# Designing a minibinder against a NifU family Fe-S assembly protein

The target was a bacterial SUF system NifU family Fe-S cluster assembly protein.

Target sequence: MSSDEARRLYQSLILEHGRAPHNYHKLEDATHTLEGNNPLCGDRYVLQLRIQDDHIEDAAFEGHGCAISMASASMMTDLIKSLSCEQAQTLFAQFQRITQGEPVLSESLPEELKAFSGLAEYPARIKCANLIWYTLQATLTQQNEPVSTE

Starting binder: DRYPRYKQYAEIAEFFFYSSLREGGSVPRKRRLLDAFDAKVAAALEKGATDAELDADLLDFSDALAQ

The predicted pose of the binder on its target:
Amino acid sequence: MSSDEARRLYQSLILEHGRAPHNYHKLEDATHTLEGNNPLCGDRYVLQLRIQDDHIEDAAFEGHGCAISMASASMMTDLIKSLSCEQAQTLFAQFQRITQGEPVLSESLPEELKAFSGLAEYPARIKCANLIWYTLQATLTQQNEPVSTE
Amino acid sequence: DRYPRYKQYAEIAEFFFYSSLREGGSVPRKRRLLDAFDAKVAAALEKGATDAELDADLLDFSDALAQ
């Protein structure tokens, strides 16, 4: 894929997911629900998961926030469906590396998450992009208190 | 609600602007492009622009950043 093709793909993904997020609804059969917030920018999301046999069968979210956190939540909820909880946590570790400008450690990284590699130049939005992922991690470790990116 | 669409497009444009800095090029030129895009979206929304029209403008802005 040429650099122009990659740029256009990543920009289209950010636009689609930030403007019209996927999985943006209440999940009726949720087994896990947790809230996350970012006090610096005011983003606030509730993540809902249906987890069976250590696999995430479905995921949805509601709330409000900046376009970058919205795009991240939309993509994350698409990508974690059918993953085991361990696989979802591994995916988050790779996402954190991308947003920090670190080399990717796995060739299995979904191409879509590379759309966020520009955040290394935009640190003010790194916490926005990670908020839903911290909420996911807290949900998978069964925390009962709202998560904050502090 | 009245201008949540403006905010969405402005935030995405700002993300595209910062992402483009990895590619080099004239920062002052890219800043002017961003300022012009923000003004364009504000004006277009007052005239009832559709999401399809604004999406096209945003992608044109992104292409201009790459030059």
């Amino acid at each position: 894929m040429s650099s122009d093709e990659a740029r256009r793909l990543y920009q289209s993904l950010i636009l689609e997911h930030g403007r019209a997020p996927h999985n943006y609804h209440k999940l009726e059969d949720a087994t896990h629900t947790l809230e996350g917030n970012n006090p610096l920018c005011g983003d606030r999301y509730v993540l809902q998961l249906r987890i069976q046999d250590d696999h995430i069968e479905d995921a949805a979210f509601e709330g409000h926030g900046c376009a970058i956190s919205m795009a991240s939540a939309s993509m994350m909820t698409d990508l974690i469906k059918s993953l085991s909880c361990e696989q979802a946590q591994t995916l988050f570790a790779q996402f954190q590396r991308i947003t920090q400008g670190e080399p990717v450690l796995s060739e299995s990284l979904p191409e879509e998450l590379k759309a966020f590699s520009g955040l290394a130049e935009y640190p003010a939005r790194i916490k926005c992009a990670n908020l839903i992922w911290y909420t996911l991690q807290a949900t998978l470790t069964q925390q009962n208190e709202p998560v904050s990116t502090e | 609600d009245r201008y949540p669409r403006y905010k969405q497009y402005a935030e995405i444009a700002e993300f595209f602007f910062y992402s483009s800095l990895r590619e080099g090029g004239s920062v002052p030129r890219k800043r002017r492009l961003l300022d012009a895009f923000d003004a364009k979206v504000a004006a277009a929304l007052e005239k009832g622009a559709t999401d399809a029209e604004l999406d096209a403008d945003l992608l044109d802005f992104s292409d201009a950043l790459a030059q």

The site comprised a helical stretch of the target from R7 to R19, a patch from C66 to I68, and the segment from A115 to R125. Binder helix 1 reached all three, while helix 3 lay along the first. All structures and binding effects were predicted by computer, not measured. Each mutant was built on, and compared with, the baseline, meaning the best design so far.

## Contacts around target L15 and G118

I12->Q + S19->T changed two residues of helix 1: I12 rested on target L15 and A67, and S19 grazed target G118. Predicted binding was far weaker. T19 reached G118, but Q12 kept only L15, suggesting that a polar amide suited this greasy spot poorly.

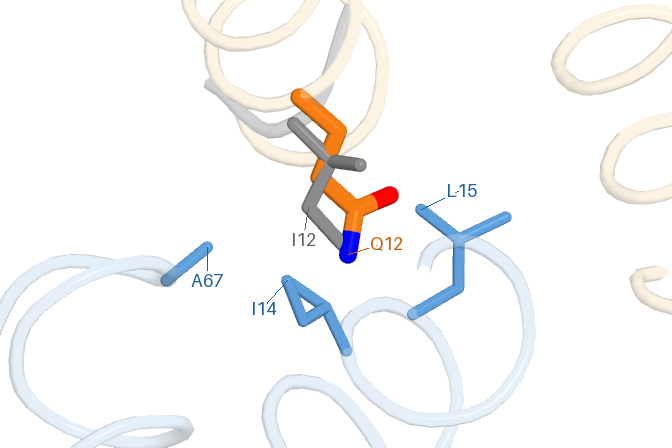
I12->Q beside target I14, L15 and A67, with the old side chain gray, the new one orange and target residues blue. The close-ups each come from a single predicted structure, whose polar contacts are dashed; the description keeps to bonds found in a majority of the models.

In R22->Q + L58->F, the original arginine lay against target S117 and E121, and the leucine against target L15. This mutant underperformed in silico. Q22 hydrogen-bonded to the S117 backbone and still met E121, while F58 stayed on L15. Losing a positive charge near E121 may have mattered, as may binder D55 slipping off L15.

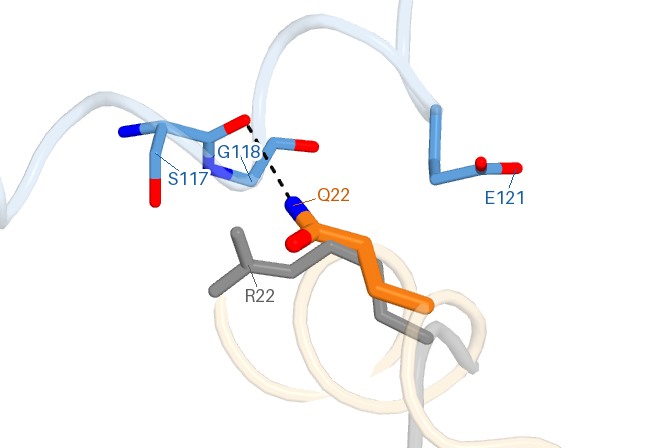
R22->Q with target S117, G118 and E121.

E53->Q + L59->F paired a residue lacking steady target contact with one that touched only target L15. Computed binding went up, and both mutations entered the baseline. Q53 stayed out of contact, whereas F59 spread across target R8, Q11, S12 and L15. The ring's broader coverage was the likelier cause.

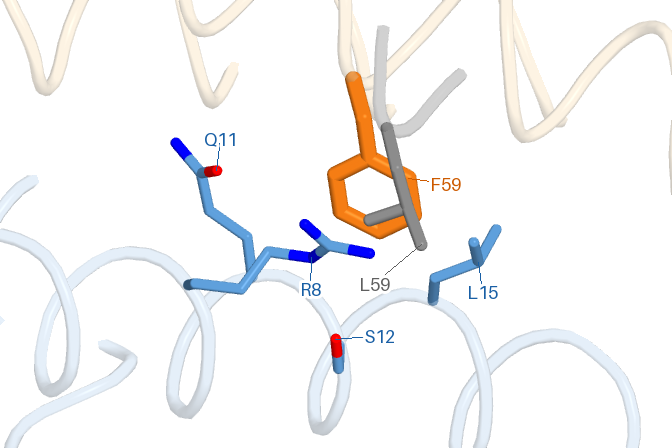
L59->F with target R8, Q11, S12 and L15.

K7->R + S19->E replaced residues that only brushed target C66 and G118, respectively. The modelled interaction got stronger, so both were kept. Binder R7 made no steady contact, but E19 settled against G118 and hydrogen-bonded to target Q11. Its longer side chain probably helped by bridging two parts of the site.

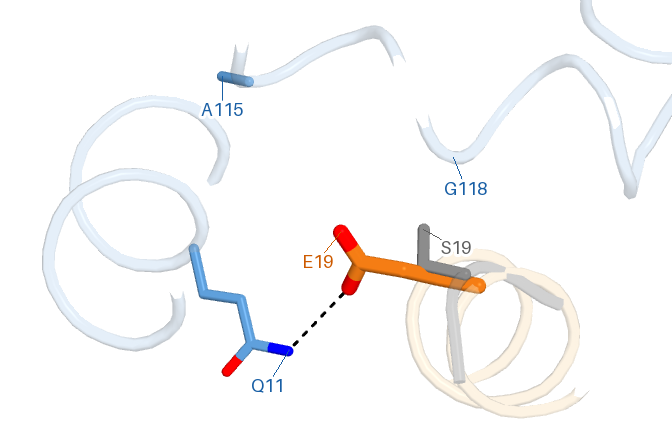
S19->E with target Q11, A115 and G118.

## Helix 1 between target C66 and E121

F16->I + R22->I altered a ring resting on target Q11 and an arginine that now hydrogen-bonded to target S117 while touching E121. Computed binding dropped sharply. The isoleucines retained Q11 and E121, but the hydrogen bond vanished, and binder I12 and F59 lost touch with target L15 and Q11, respectively. The shorter, branched side chains may have loosened the fit.

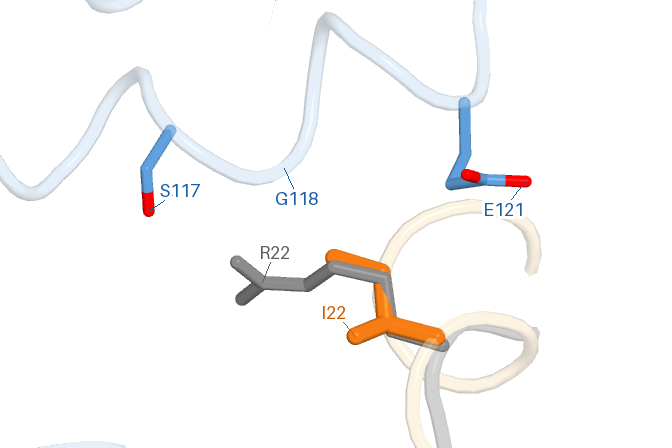
R22->I with target S117, G118 and E121.

E11->M + R22->H changed that arginine again, along with a glutamate that touched target C66 and hydrogen-bonded to the A67 backbone. The mutant underperformed badly in silico. M11 met target C66 and R125, and H22 hydrogen-bonded to E121, but the bonds to A67 and S117 were gone. The new contacts apparently could not replace them.

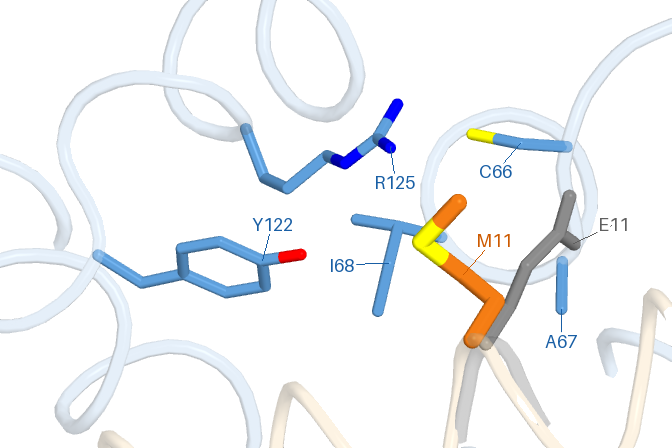
E11->M with target C66, A67, I68, Y122 and R125.

## Helix 3 at position 59, with partners in helix 1

E19->S + F59->E exchanged the link between target Q11 and G118 and the ring covering target R8, Q11, S12 and L15. Predicted binding was weaker. S19 hardly reached G118, and E59 had only a salt bridge to R8, which seemed a poor trade for the lost packing and hydrogen bond.

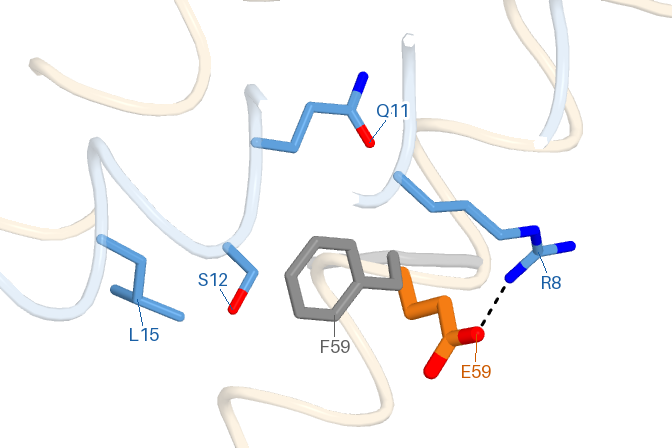
F59->E with target R8, Q11, S12 and L15.

E19->T + F59->N replaced the same two residues, and computed binding went down. T19 touched target G118 without bonding to Q11, and N59 had no steady partner. Both were probably too small to span their predecessors' contacts.

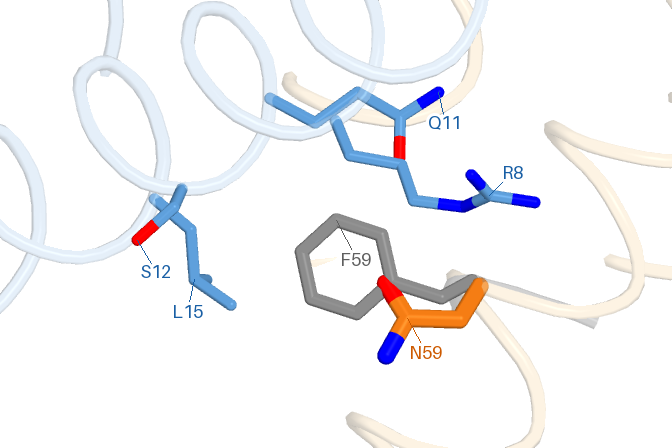
F59->N with target R8, Q11, S12 and L15.

Y18->R + F59->Q changed the same ring plus a tyrosine lying on target E121 and Y122. The modelled interaction became much weaker. No reliable pose emerged, leaving the new contacts unknown, though removing two aromatic surfaces at once was a plausible cause.

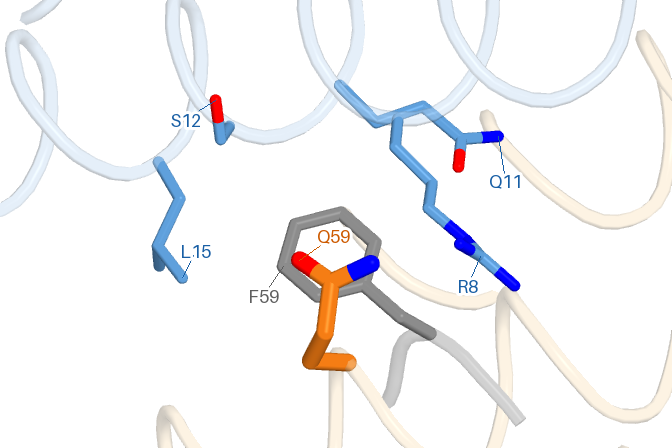
F59->Q with target R8, Q11, S12 and L15.

F15->M + F59->Y involved both F59 and the phenylalanine nestled among target I14, I68, G118, L119 and Y122. Predicted binding was far weaker. The binder shifted: M15 met target I14, I68, A71 and F116, Y59 kept only L15, and binder E14 left target Y122 for R125. Either the flexible methionine or the added hydroxyl could have upset the fit.

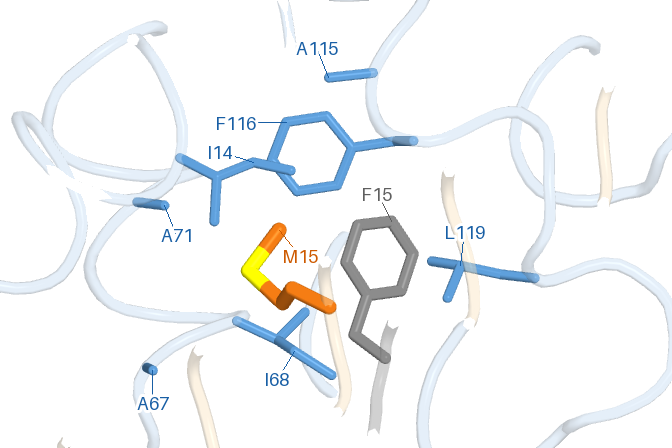
F15->M with target I14, A67, I68, A71, A115, F116 and L119.

E14->Q + F59->M combined another change to that helix 3 ring with one to a glutamate hydrogen-bonded to target Y122. Computed binding fell steeply. Q14 preserved the bond, but M59 touched only target R8, and binder D51 lost its salt bridge to target R19. A flexible chain seemed unable to cover the helix as the ring had.

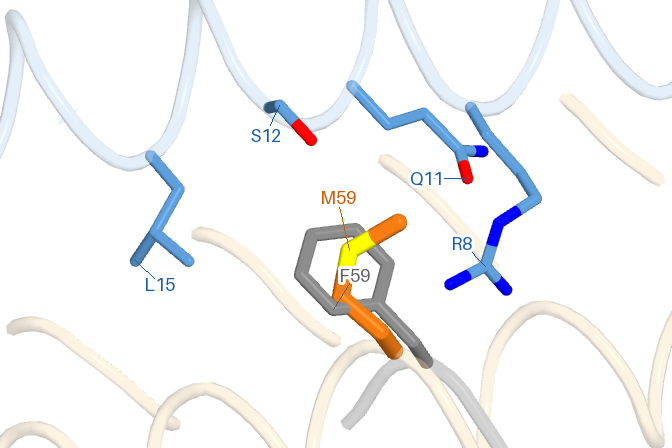
F59->M with target R8, Q11, S12 and L15.

## Target loop residues C66 and Y122, and the neighboring helix

In E11->Y + F16->L, the glutamate had engaged target C66 and the A67 backbone, and the phenylalanine target Q11. This mutant greatly underperformed in silico. Its placement was too uncertain to read contacts from, although tyrosine might have been unable to reproduce the backbone bond.

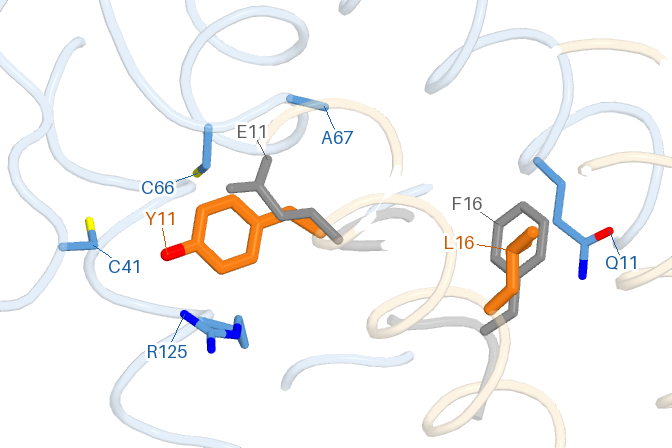
E11->Y + F16->L with target Q11, C41, C66, A67 and R125.

E14->M + L58->W replaced the hydrogen-bond partner of target Y122 and a leucine on target L15. The modelled interaction weakened greatly. W58 kept L15 and added a hydrogen bond to target Q11, but M14 lost steady contact, and binder F15 came away from target I14 and G118. Disruption along helix 1 probably outweighed the new bond.

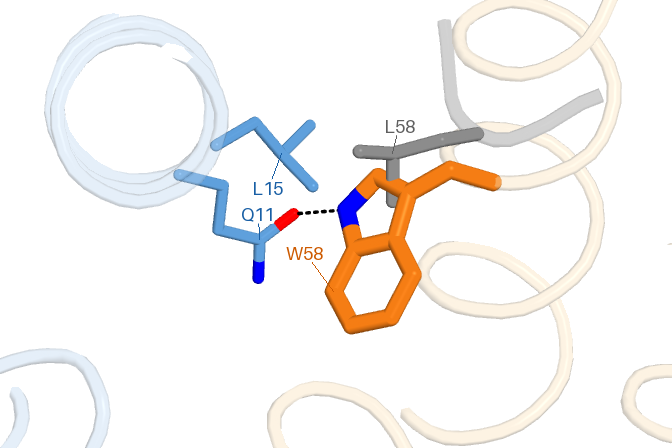
L58->W with target Q11 and L15.

E14->D + F16->N shortened the side chains touching target Y122 and Q11, respectively. Predicted binding was much weaker, and no dependable pose was found. Reduced reach and the loss of a ring were possible reasons.

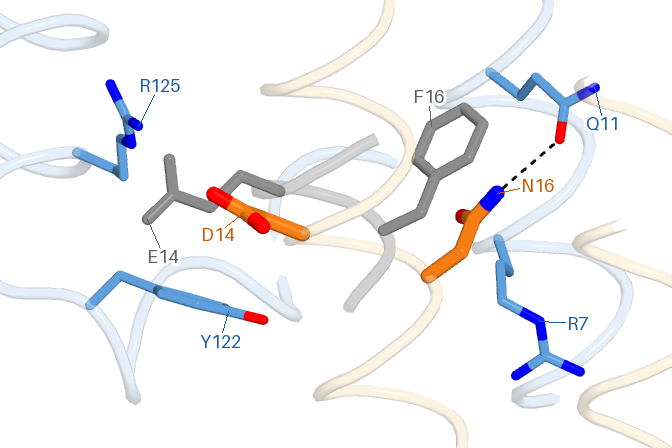
E14->D + F16->N with target R7, Q11, Y122 and R125.

E11->K + D55->N changed the acid at target C66 and A67, and another that touched target L15 and formed a salt bridge with R19. Computed binding plunged. The complex could not be modelled with confidence, but removing negative charge near target R19 and R125 may have been costly.

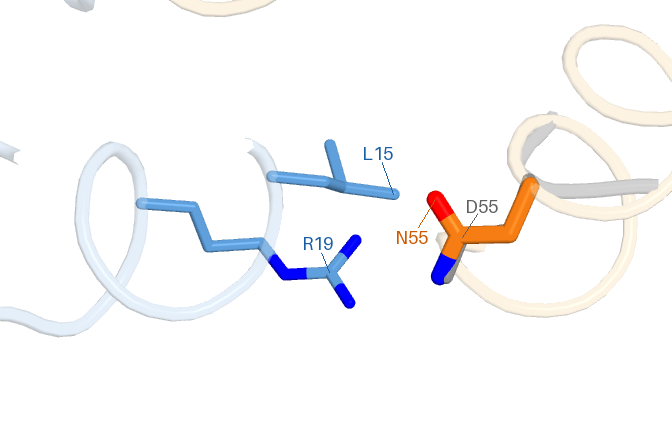
D55->N with target L15 and R19, the mutant laid onto the baseline's pose.

## Along the target helix from R7 to R19

In P4->R + Q8->F, the proline had no steady target contact, while the glutamine touched target R19 and hydrogen-bonded to the G18 backbone. The mutant outperformed the baseline in silico and replaced it. Binder R4 remained out of contact, but F8 lay across target L15, G18, R19 and A67. That wider packing probably outweighed the lost contacts, including the hydrogen bond and binder D51's salt bridge to R19.

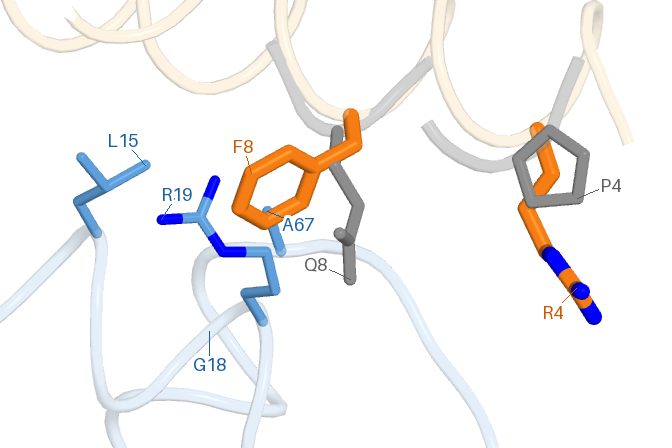
P4->R + Q8->F with target L15, G18, R19 and A67.

E11->S + S62->E altered the residue bonded to the target's A67 backbone and a serine hydrogen-bonded to target R7 and Q11. The modelled interaction got far weaker. E62 formed salt bridges with target R7 and R8 and still bonded to Q11, yet S11 only skimmed A67, and binder F15 lost target Y122. The added charge pairs apparently could not offset a looser helix 1.

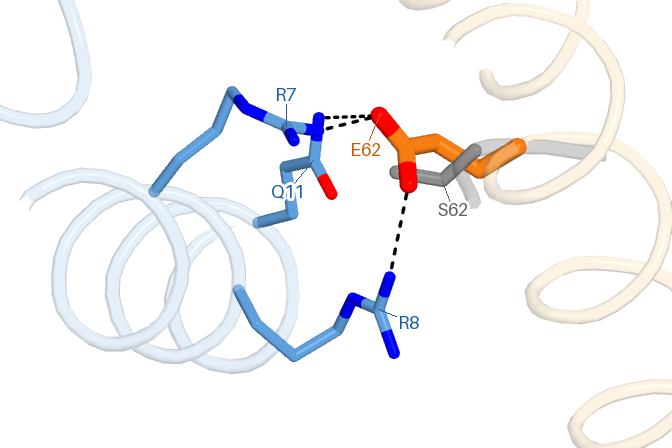
S62->E with target R7, R8 and Q11.

I12->M + E19->N changed an isoleucine now touching only target A67 and the glutamate spanning target Q11 and G118. Computed binding declined. M12 added target I14 and L15, while N19 bonded to the G118 backbone instead of Q11. Losing the bridge to Q11 may have counted for more than the extra packing.

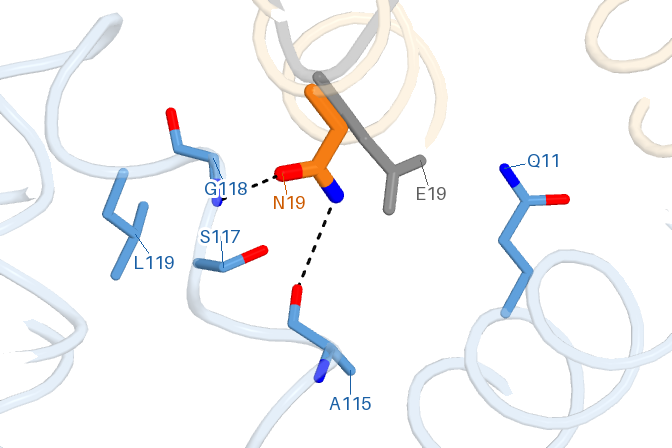
E19->N with target Q11, A115, S117, G118 and L119.

## What the target wants from a binder

The best design carried P4->R + K7->R + Q8->F + S19->E + E53->Q + L59->F, and its predicted binding was far stronger than the starting binder's.

Final binder: DRYRRYRFYAEIAEFFFYESLREGGSVPRKRRLLDAFDAKVAAALEKGATDAQLDADLFDFSDALAQ

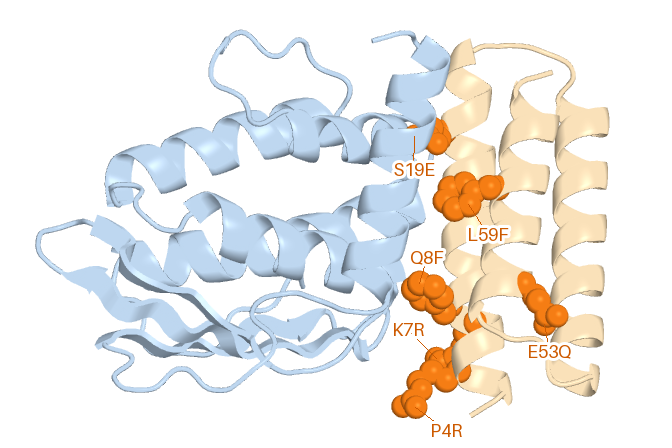
The whole final complex, with the target pale blue, the binder pale orange and side chains differing from the start as orange spheres.

Because mutations came in pairs, individual contributions remained inferences. The predictions favored phenylalanine at binder positions 8 and 59, covering the target helix on either side of L15, and at 15, against target I14, I68 and L119. They also favored keeping binder I12, F16, Y18 and L58 for packing.

Among polar binder residues, the predictions favored glutamate at 11 for the target's A67 backbone, at 14 for Y122 and at 19 for Q11, with arginine at 22 beside S117 and E121. Binder D55, S62 and D63 supplied polar partners for target R19, R7 and R8.

The models argued against replacing interface rings with smaller or more polar side chains, shortening or neutralizing the glutamates, and giving up established contacts for an extra salt bridge or hydrogen bond.